# Designing an antibody against a plant MSP domain

How can a binder cover exposed aromatic rings and prolines while also satisfying the charged groups beside them? The MSP domain of Arabidopsis thaliana vesicle-associated protein 4-2 poses this problem. Its strands display phenylalanines alongside arginines, while a nearby loop and helix carry acidic side chains. Burying the nonpolar surface is favorable, but burying a charge without a partner is costly.

Target sequence: RLKLDPSEKLYFPYEPGKQVRSAIKIKNTSKSHVAFKFQTTAPKSCFMRPPGAILAPGETIIATVFKFVEPPENNEKPMDQRSRVKFKIMSLKVKGPMDYVPELFDEQKDDVSKEQILRVIFL

Starting antibody Fv: VH: QVQLQQWGAGLLKPSETLSLTCAVYGGSIDGQIWSWIRQPPGKGLEWIGEIDDGGITTYNPSLKSRVTMSVDTSKNQFSLKVSSVTAADTAVYFCARLDKEYVGLAVWGKGTTVTVSS VL: QSVLTQPPSASGTPGQRVSISCSGSSSNSGSRLVWWYQQLPGTAPKLLIFYNNRRPSGVPDRFSGSKSGTSASLAISGLRSEDEADYYCAAQLSNDYPYVFGTGTKVTVL

The structures and outcomes here all come from computational prediction, and none has been confirmed by experiment. Numbering runs sequentially along each chain, without an antibody numbering scheme. Each candidate makes one or more swaps in the parent sequence, meaning the best design so far.

## The light-chain loops and the rim of the site

The first candidate combines light-chain N28H and S31D in CDR-L1 with Y99T in CDR-L3. It ranks far worse than the starting design. In the parent sequence, light-chain Ser31 rests against target Ile54 and hydrogen-bonds to the backbone of target Tyr100. Light-chain Tyr99 hydrogen-bonds to target Arg49, while light-chain Asn28 only grazes target Glu59. The variant cannot be placed reliably. Threonine may be too short to reach the arginine, or aspartate unwelcome near the glutamate, but the swaps cannot be separated.

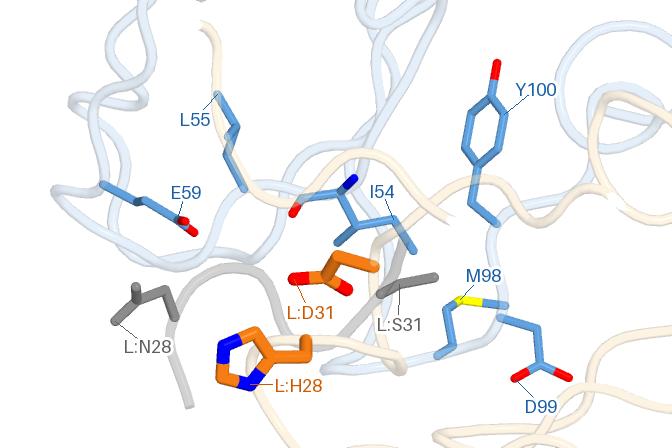
Light-chain S31D and N28H, overlaid on the parent pose near target Ile54, Glu59 and Tyr100, with old side chains gray, new ones orange and target residues blue. Here and below, any dashes link polar atoms that lie close in one sampled model; only those that persist from model to model count as bonds in the text.

Heavy-chain D30N in CDR-H1 comes with light-chain R54Q in CDR-L2, and computed binding goes up. Heavy-chain residue 30 stays peripheral, brushing target Gly17 and now Phe68 in place of Lys18. Light-chain Gln54 still lies against target Pro102, and replaces the salt bridge to target Glu103 with a hydrogen bond. Neutral amides may be cheaper to withdraw from water here. Both swaps enter the parent sequence.

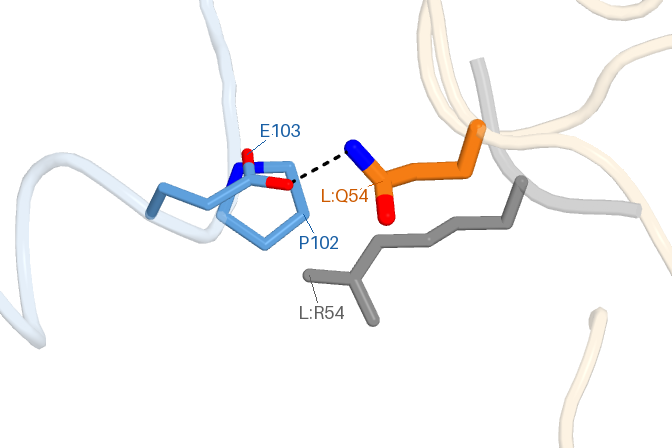
Light-chain R54Q beside target Pro102 and Glu103.

## The heavy-chain loops around target Gln19 and Arg21

With heavy-chain G31Y in CDR-H1, heavy-chain D52W in CDR-H2 and light-chain P98Y in CDR-L3, the design is far less likely to bind, by the model. In the parent, heavy-chain Gly31 skims target Gln19 and Phe68, heavy-chain Asp52 forms a salt bridge with target Arg21, and light-chain Pro98 leans on target Arg49. No dependable pose emerges for the variant. Crowding by the new rings and loss of the charge pair are both plausible causes.

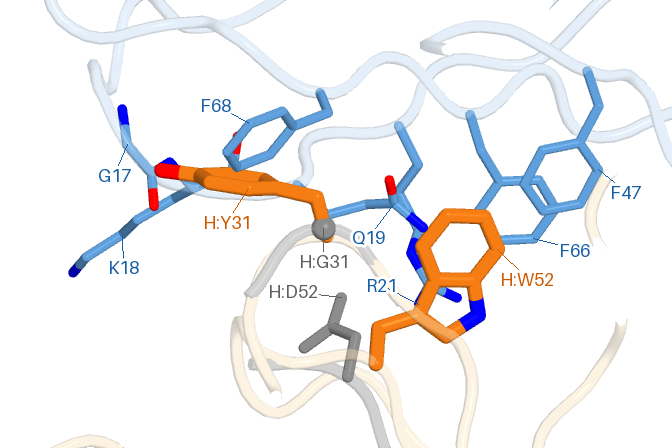
Heavy-chain D52W and G31Y, overlaid on the parent pose near target Gln19, Arg21, Phe66 and Phe68.

Heavy-chain I56T, in CDR-H2, leaves computed binding about the same. Either branched side chain lies against target Arg21, suggesting that this contact does not need isoleucine's extra hydrocarbon. Some light-chain contacts with target Pro102 and Asp99 drop away at no clear cost. The swap is not kept.

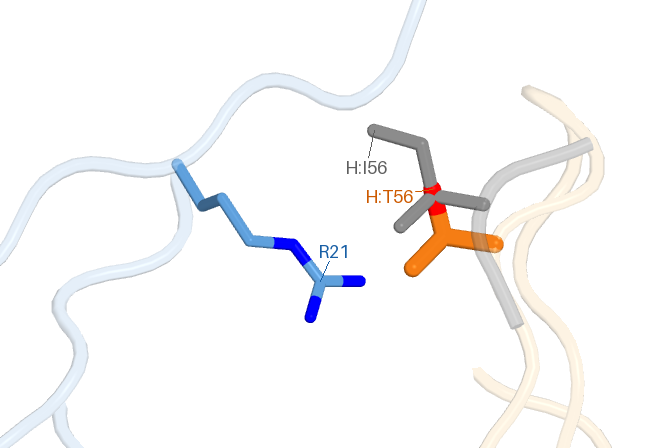
Heavy-chain I56T beside target Arg21.

In the same loop, heavy-chain D53N ranks better. The aspartate hydrogen-bonds to the backbone of target Gln19. Asparagine keeps that bond, reaches the backbone of target Gly17 too, and settles against target Lys18. An amide can donate as well as accept hydrogen bonds, which probably suits this exposed backbone. Nearby, heavy-chain Ile33 and Asp52 gain contact with target Gln19, and heavy-chain Glu50 gains a salt bridge to target Arg21. The swap is carried forward.

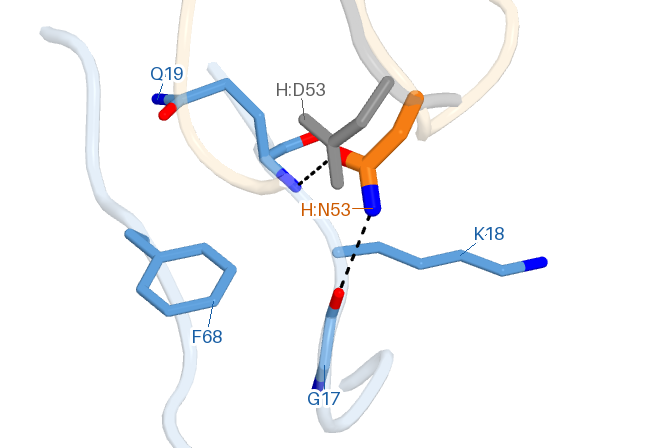
Heavy-chain D53N with target Gly17, Lys18, Gln19 and Phe68.

Pairing heavy-chain G31A with light-chain R32E in CDR-L1 sends computed binding sharply down. The alanine meets target Phe68, which glycine only skims. Light-chain residue 32 has no stable target contact in either form, yet its neighbor Ser31 stops resting against target Ile54. The charge reversal might disturb that loop, or the heavy chain might need glycine's flexibility, but the contacts do not explain so large a drop.

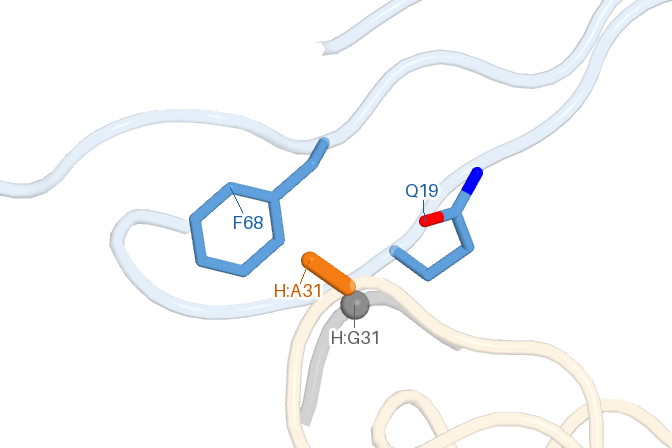
Heavy-chain G31A near target Gln19 and Phe68.

Heavy-chain Q32Y, in CDR-H1, ranks level with the parent sequence. Glutamine and tyrosine both make only glancing contact with target Gln19, so the ring appears to add nothing. The parent is unchanged.

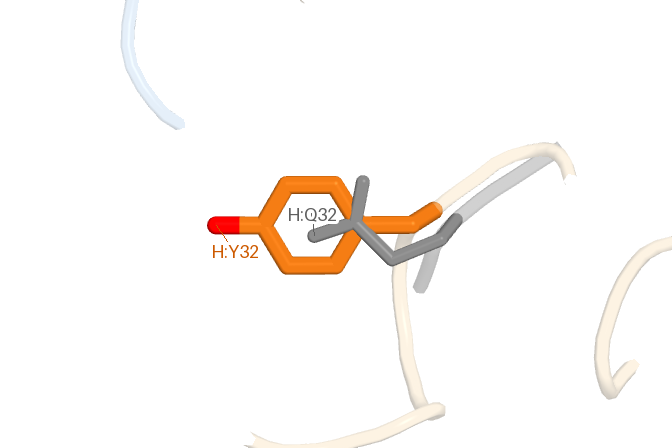
Heavy-chain Q32Y, with no target residue close enough to be drawn.

## The strand face around target Phe47 and Arg49

Light-chain Q92E, in CDR-L3, makes the design much less likely to bind, by the model. The glutamine sits at the fringe of target Arg49 and Pro50. Although glutamate could in principle pair with that arginine, the variant has no trustworthy pose. Perhaps the carboxylate would lose water without reaching a good salt-bridge geometry.

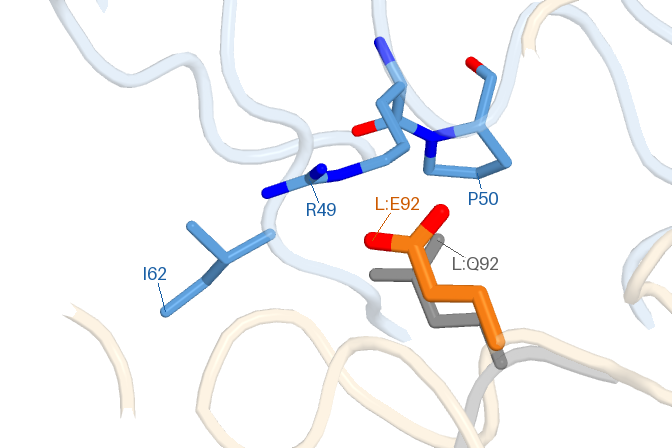
Light-chain Q92E, overlaid on the parent pose near target Arg49, Pro50 and Ile62.

Further along CDR-L3, light-chain N95S leaves the ranking essentially unchanged. Asparagine touches target Ile62 and hydrogen-bonds to target Thr64, whereas the shorter serine hardly reaches either. Those interactions therefore seem to contribute little. The swap is not adopted.

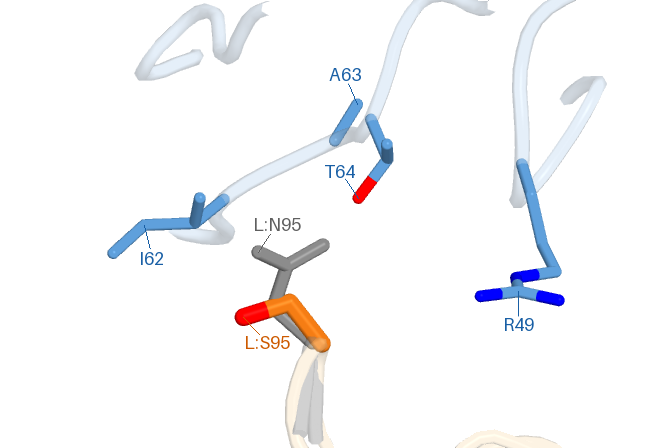
Light-chain N95S near target Arg49, Ile62 and Thr64.

The next candidate joins heavy-chain I33L in CDR-H1 with heavy-chain I56T and light-chain N95T, and computed binding goes up. Heavy-chain Ile33 contacts target Gln19 and Phe66, while leucine lies against target Phe47 and Phe66. Heavy-chain Thr56 stays on target Arg21, though heavy-chain Glu50 loses its salt bridge there. Light-chain Thr95 retains contact with target Ile62 without the bond to Thr64. Leucine's fit against the rings is an attractive explanation, since I56T alone is neutral, but no candidate isolates it. All three swaps join the parent sequence.

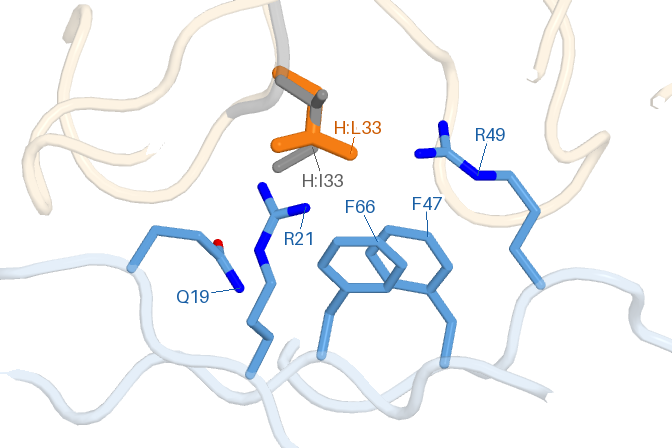
Heavy-chain I33L among target Gln19, Arg21, Phe47 and Phe66.

Heavy-chain L33W together with light-chain N28S and S31R ranks far worse. The antibody takes a different pose. Tryptophan leaves target Phe47 and spreads over target Gln19, Val20, Arg21 and Phe66. Light-chain Arg31 gives up target Ile54 for a backbone-to-backbone hydrogen bond with target Thr60, and light-chain residue 28 has no lasting contact before or after. Either enlarged side chain could be forcing the shift.

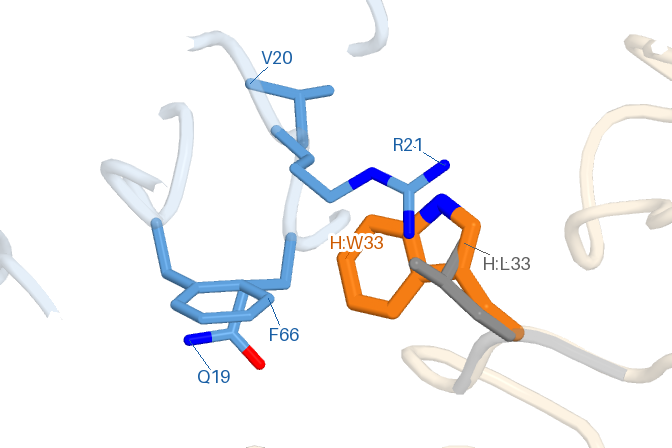
Heavy-chain L33W near target Gln19, Val20, Arg21 and Phe66, with the old binder overlaid on the new pose.

Another candidate carries heavy-chain L33I, heavy-chain L98W in CDR-H3 and light-chain R32K. Computed binding goes down steeply. Heavy-chain Ile33 keeps contact with target Phe47 and Phe66, but heavy-chain residue 98 moves from target Phe47 to Arg49. Light-chain Lys32 gains a salt bridge to target Glu59, while CDR-L2 loses contacts with target Tyr100, Val101 and Glu103. The bulky tryptophan may be prying the surfaces apart, although it is not tested alone.

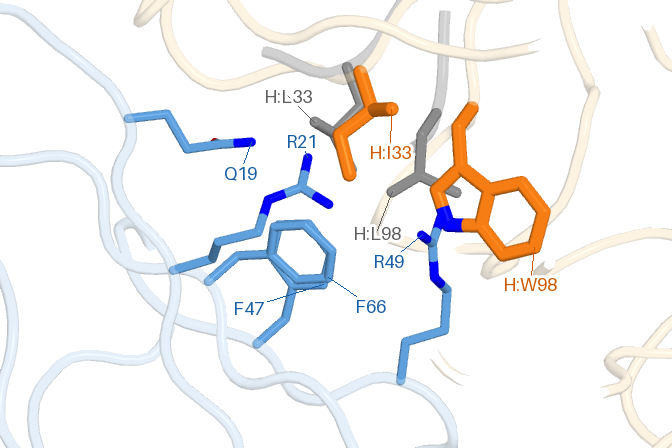
Heavy-chain L33I and L98W near target Phe47, Arg49 and Phe66.

## The polar contacts flanking the strands

Heavy-chain N30D restores the starting residue, and computed binding holds steady. Both side chains now rest against target Phe68. This indifference hints that light-chain R54Q drives the earlier paired gain, although the surrounding sequence has since changed. Heavy-chain Asn30 stays.

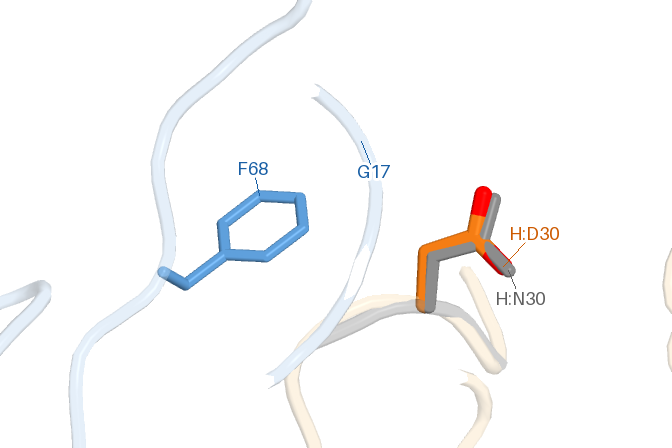
Heavy-chain N30D beside target Gly17 and Phe68.

Heavy-chain N53D and light-chain Q54R also restore starting residues, and this candidate ranks worse. The aspartate loses the backbone hydrogen bonds to target Gly17 and Gln19 and only brushes that loop. The arginine remains against target Pro102 but trades the hydrogen bond with Glu103 for a salt bridge with target Asp106. Heavy-chain Asp52 also loses touch with target Gln19, and heavy-chain Lys100 loses its bond to the backbone of target Lys44. The result agrees with the earlier preference for amides, which are retained.

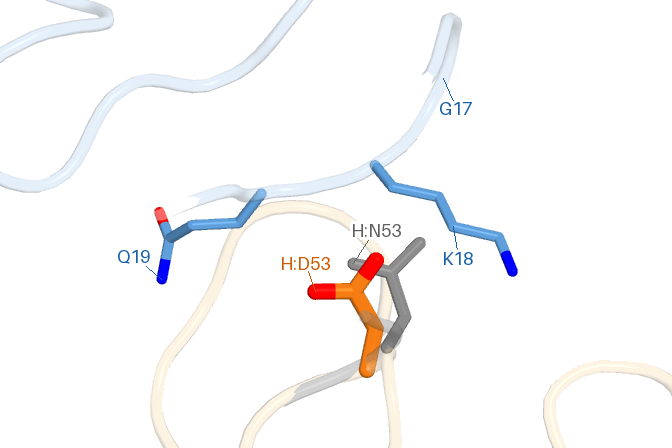
Heavy-chain N53D with target Gly17, Lys18 and Gln19.

With light-chain S31D and L33H, both in CDR-L1, the model finds binding far less likely. In the parent, light-chain Ser31 hydrogen-bonds to the backbone of target Ile54, and light-chain Leu33 covers target Pro51, Gly52 and Tyr100. The aspartate instead meets target Ile61, close to the negative charge of target Glu59, and the histidine contacts target Ala53. CDR-L2 loses contacts from target Tyr100 through Pro102. Charge repulsion and the loss of a nonpolar fit may both contribute.

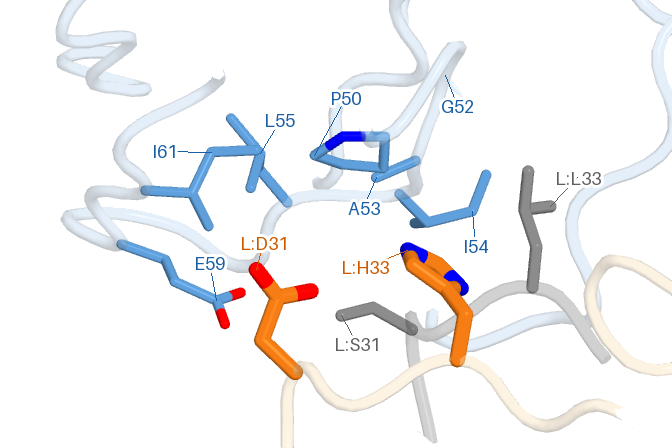
Light-chain L33H and S31D near target Gly52, Ala53, Ile54, Glu59 and Ile61.

Heavy-chain D52E lengthens the side chain by a methylene group, and computed binding goes far down. Glutamate preserves the salt bridge to target Arg21 and hydrogen-bonds to target Gln19, which aspartate simply rests against. However, neighboring heavy-chain Asn53 loses its contact with target Lys18 and its bond to the Gln19 backbone. The extra length probably displaces the loop even though the charge is conserved.

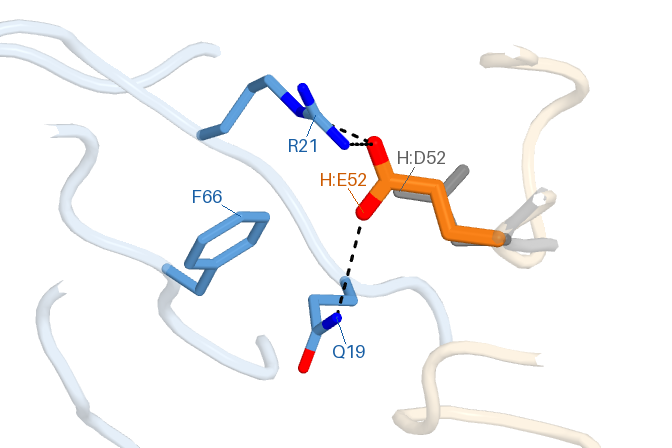
Heavy-chain D52E with target Gln19, Arg21 and Phe66.

At the same position, heavy-chain D52H ranks far worse than the parent sequence. Histidine is larger than aspartate and offers target Arg21 no negative charge, and the prediction yields no reliable placement. Taken with the glutamate and tryptophan variants, this suggests that the position needs a short side chain, probably an acidic one.

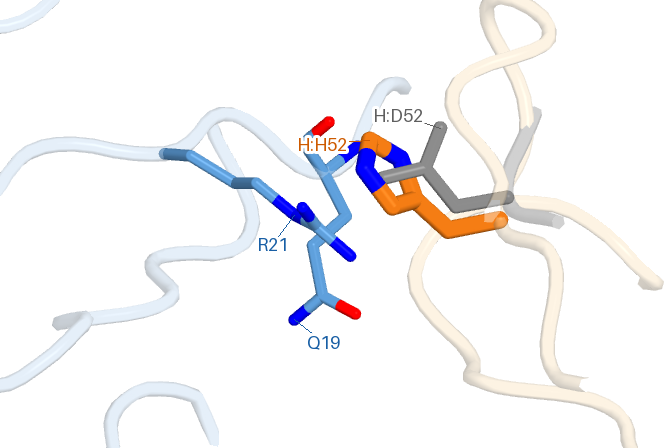
Heavy-chain D52H, overlaid near target Gln19 and Arg21.

## The interface as a whole

The best design carries heavy-chain D30N, I33L, D53N and I56T with light-chain R54Q and N95T. It ranks far better than the start, and its interface is predicted with confidence.

Its sequence: VH: QVQLQQWGAGLLKPSETLSLTCAVYGGSINGQLWSWIRQPPGKGLEWIGEIDNGGTTTYNPSLKSRVTMSVDTSKNQFSLKVSSVTAADTAVYFCARLDKEYVGLAVWGKGTTVTVSS VL: QSVLTQPPSASGTPGQRVSISCSGSSSNSGSRLVWWYQQLPGTAPKLLIFYNNQRPSGVPDRFSGSKSGTSASLAISGLRSEDEADYYCAAQLSTDYPYVFGTGTKVTVL

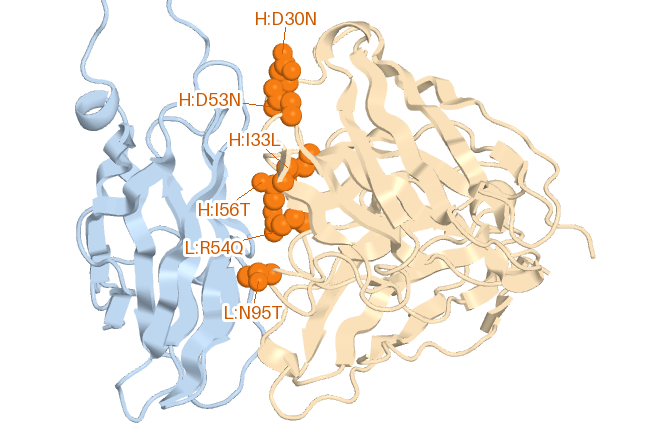
The whole final complex, with the target pale blue, the binder pale orange and side chains that differ from the start as orange spheres.

On the heavy chain, the predictions favor a short acid at position 52 for target Arg21, next to an amide at 53 for the backbone of target Gly17 and Gln19. These preferences have the firmest support, because single swaps test them. The favored design also covers target Phe47 and Phe66 with leucines at heavy-chain 33 and 98, and surrounds target Arg49 with heavy-chain Glu50 and Val103 and light-chain Pro98 and Tyr99.

On the light chain, the predictions favor neutral glutamine over glutamate at 92. Combined swaps point more tentatively to a small polar residue at 31 for target Ile54, leucine at 33 for target Pro51 and Tyr100, and glutamine at 54 for target Glu103. Heavy-chain 30, 32 and 56 and light-chain 95 tolerate the alternatives tried.

The modelled outcomes argue against larger side chains at heavy-chain 52, tryptophan at heavy-chain 33 or 98, and new acids at light-chain 31, 32 or 92, though several of these appear only in combination. Overall, they favor moderately sized nonpolar side chains over the target's rings, bordered by polar groups whose length matches their partners.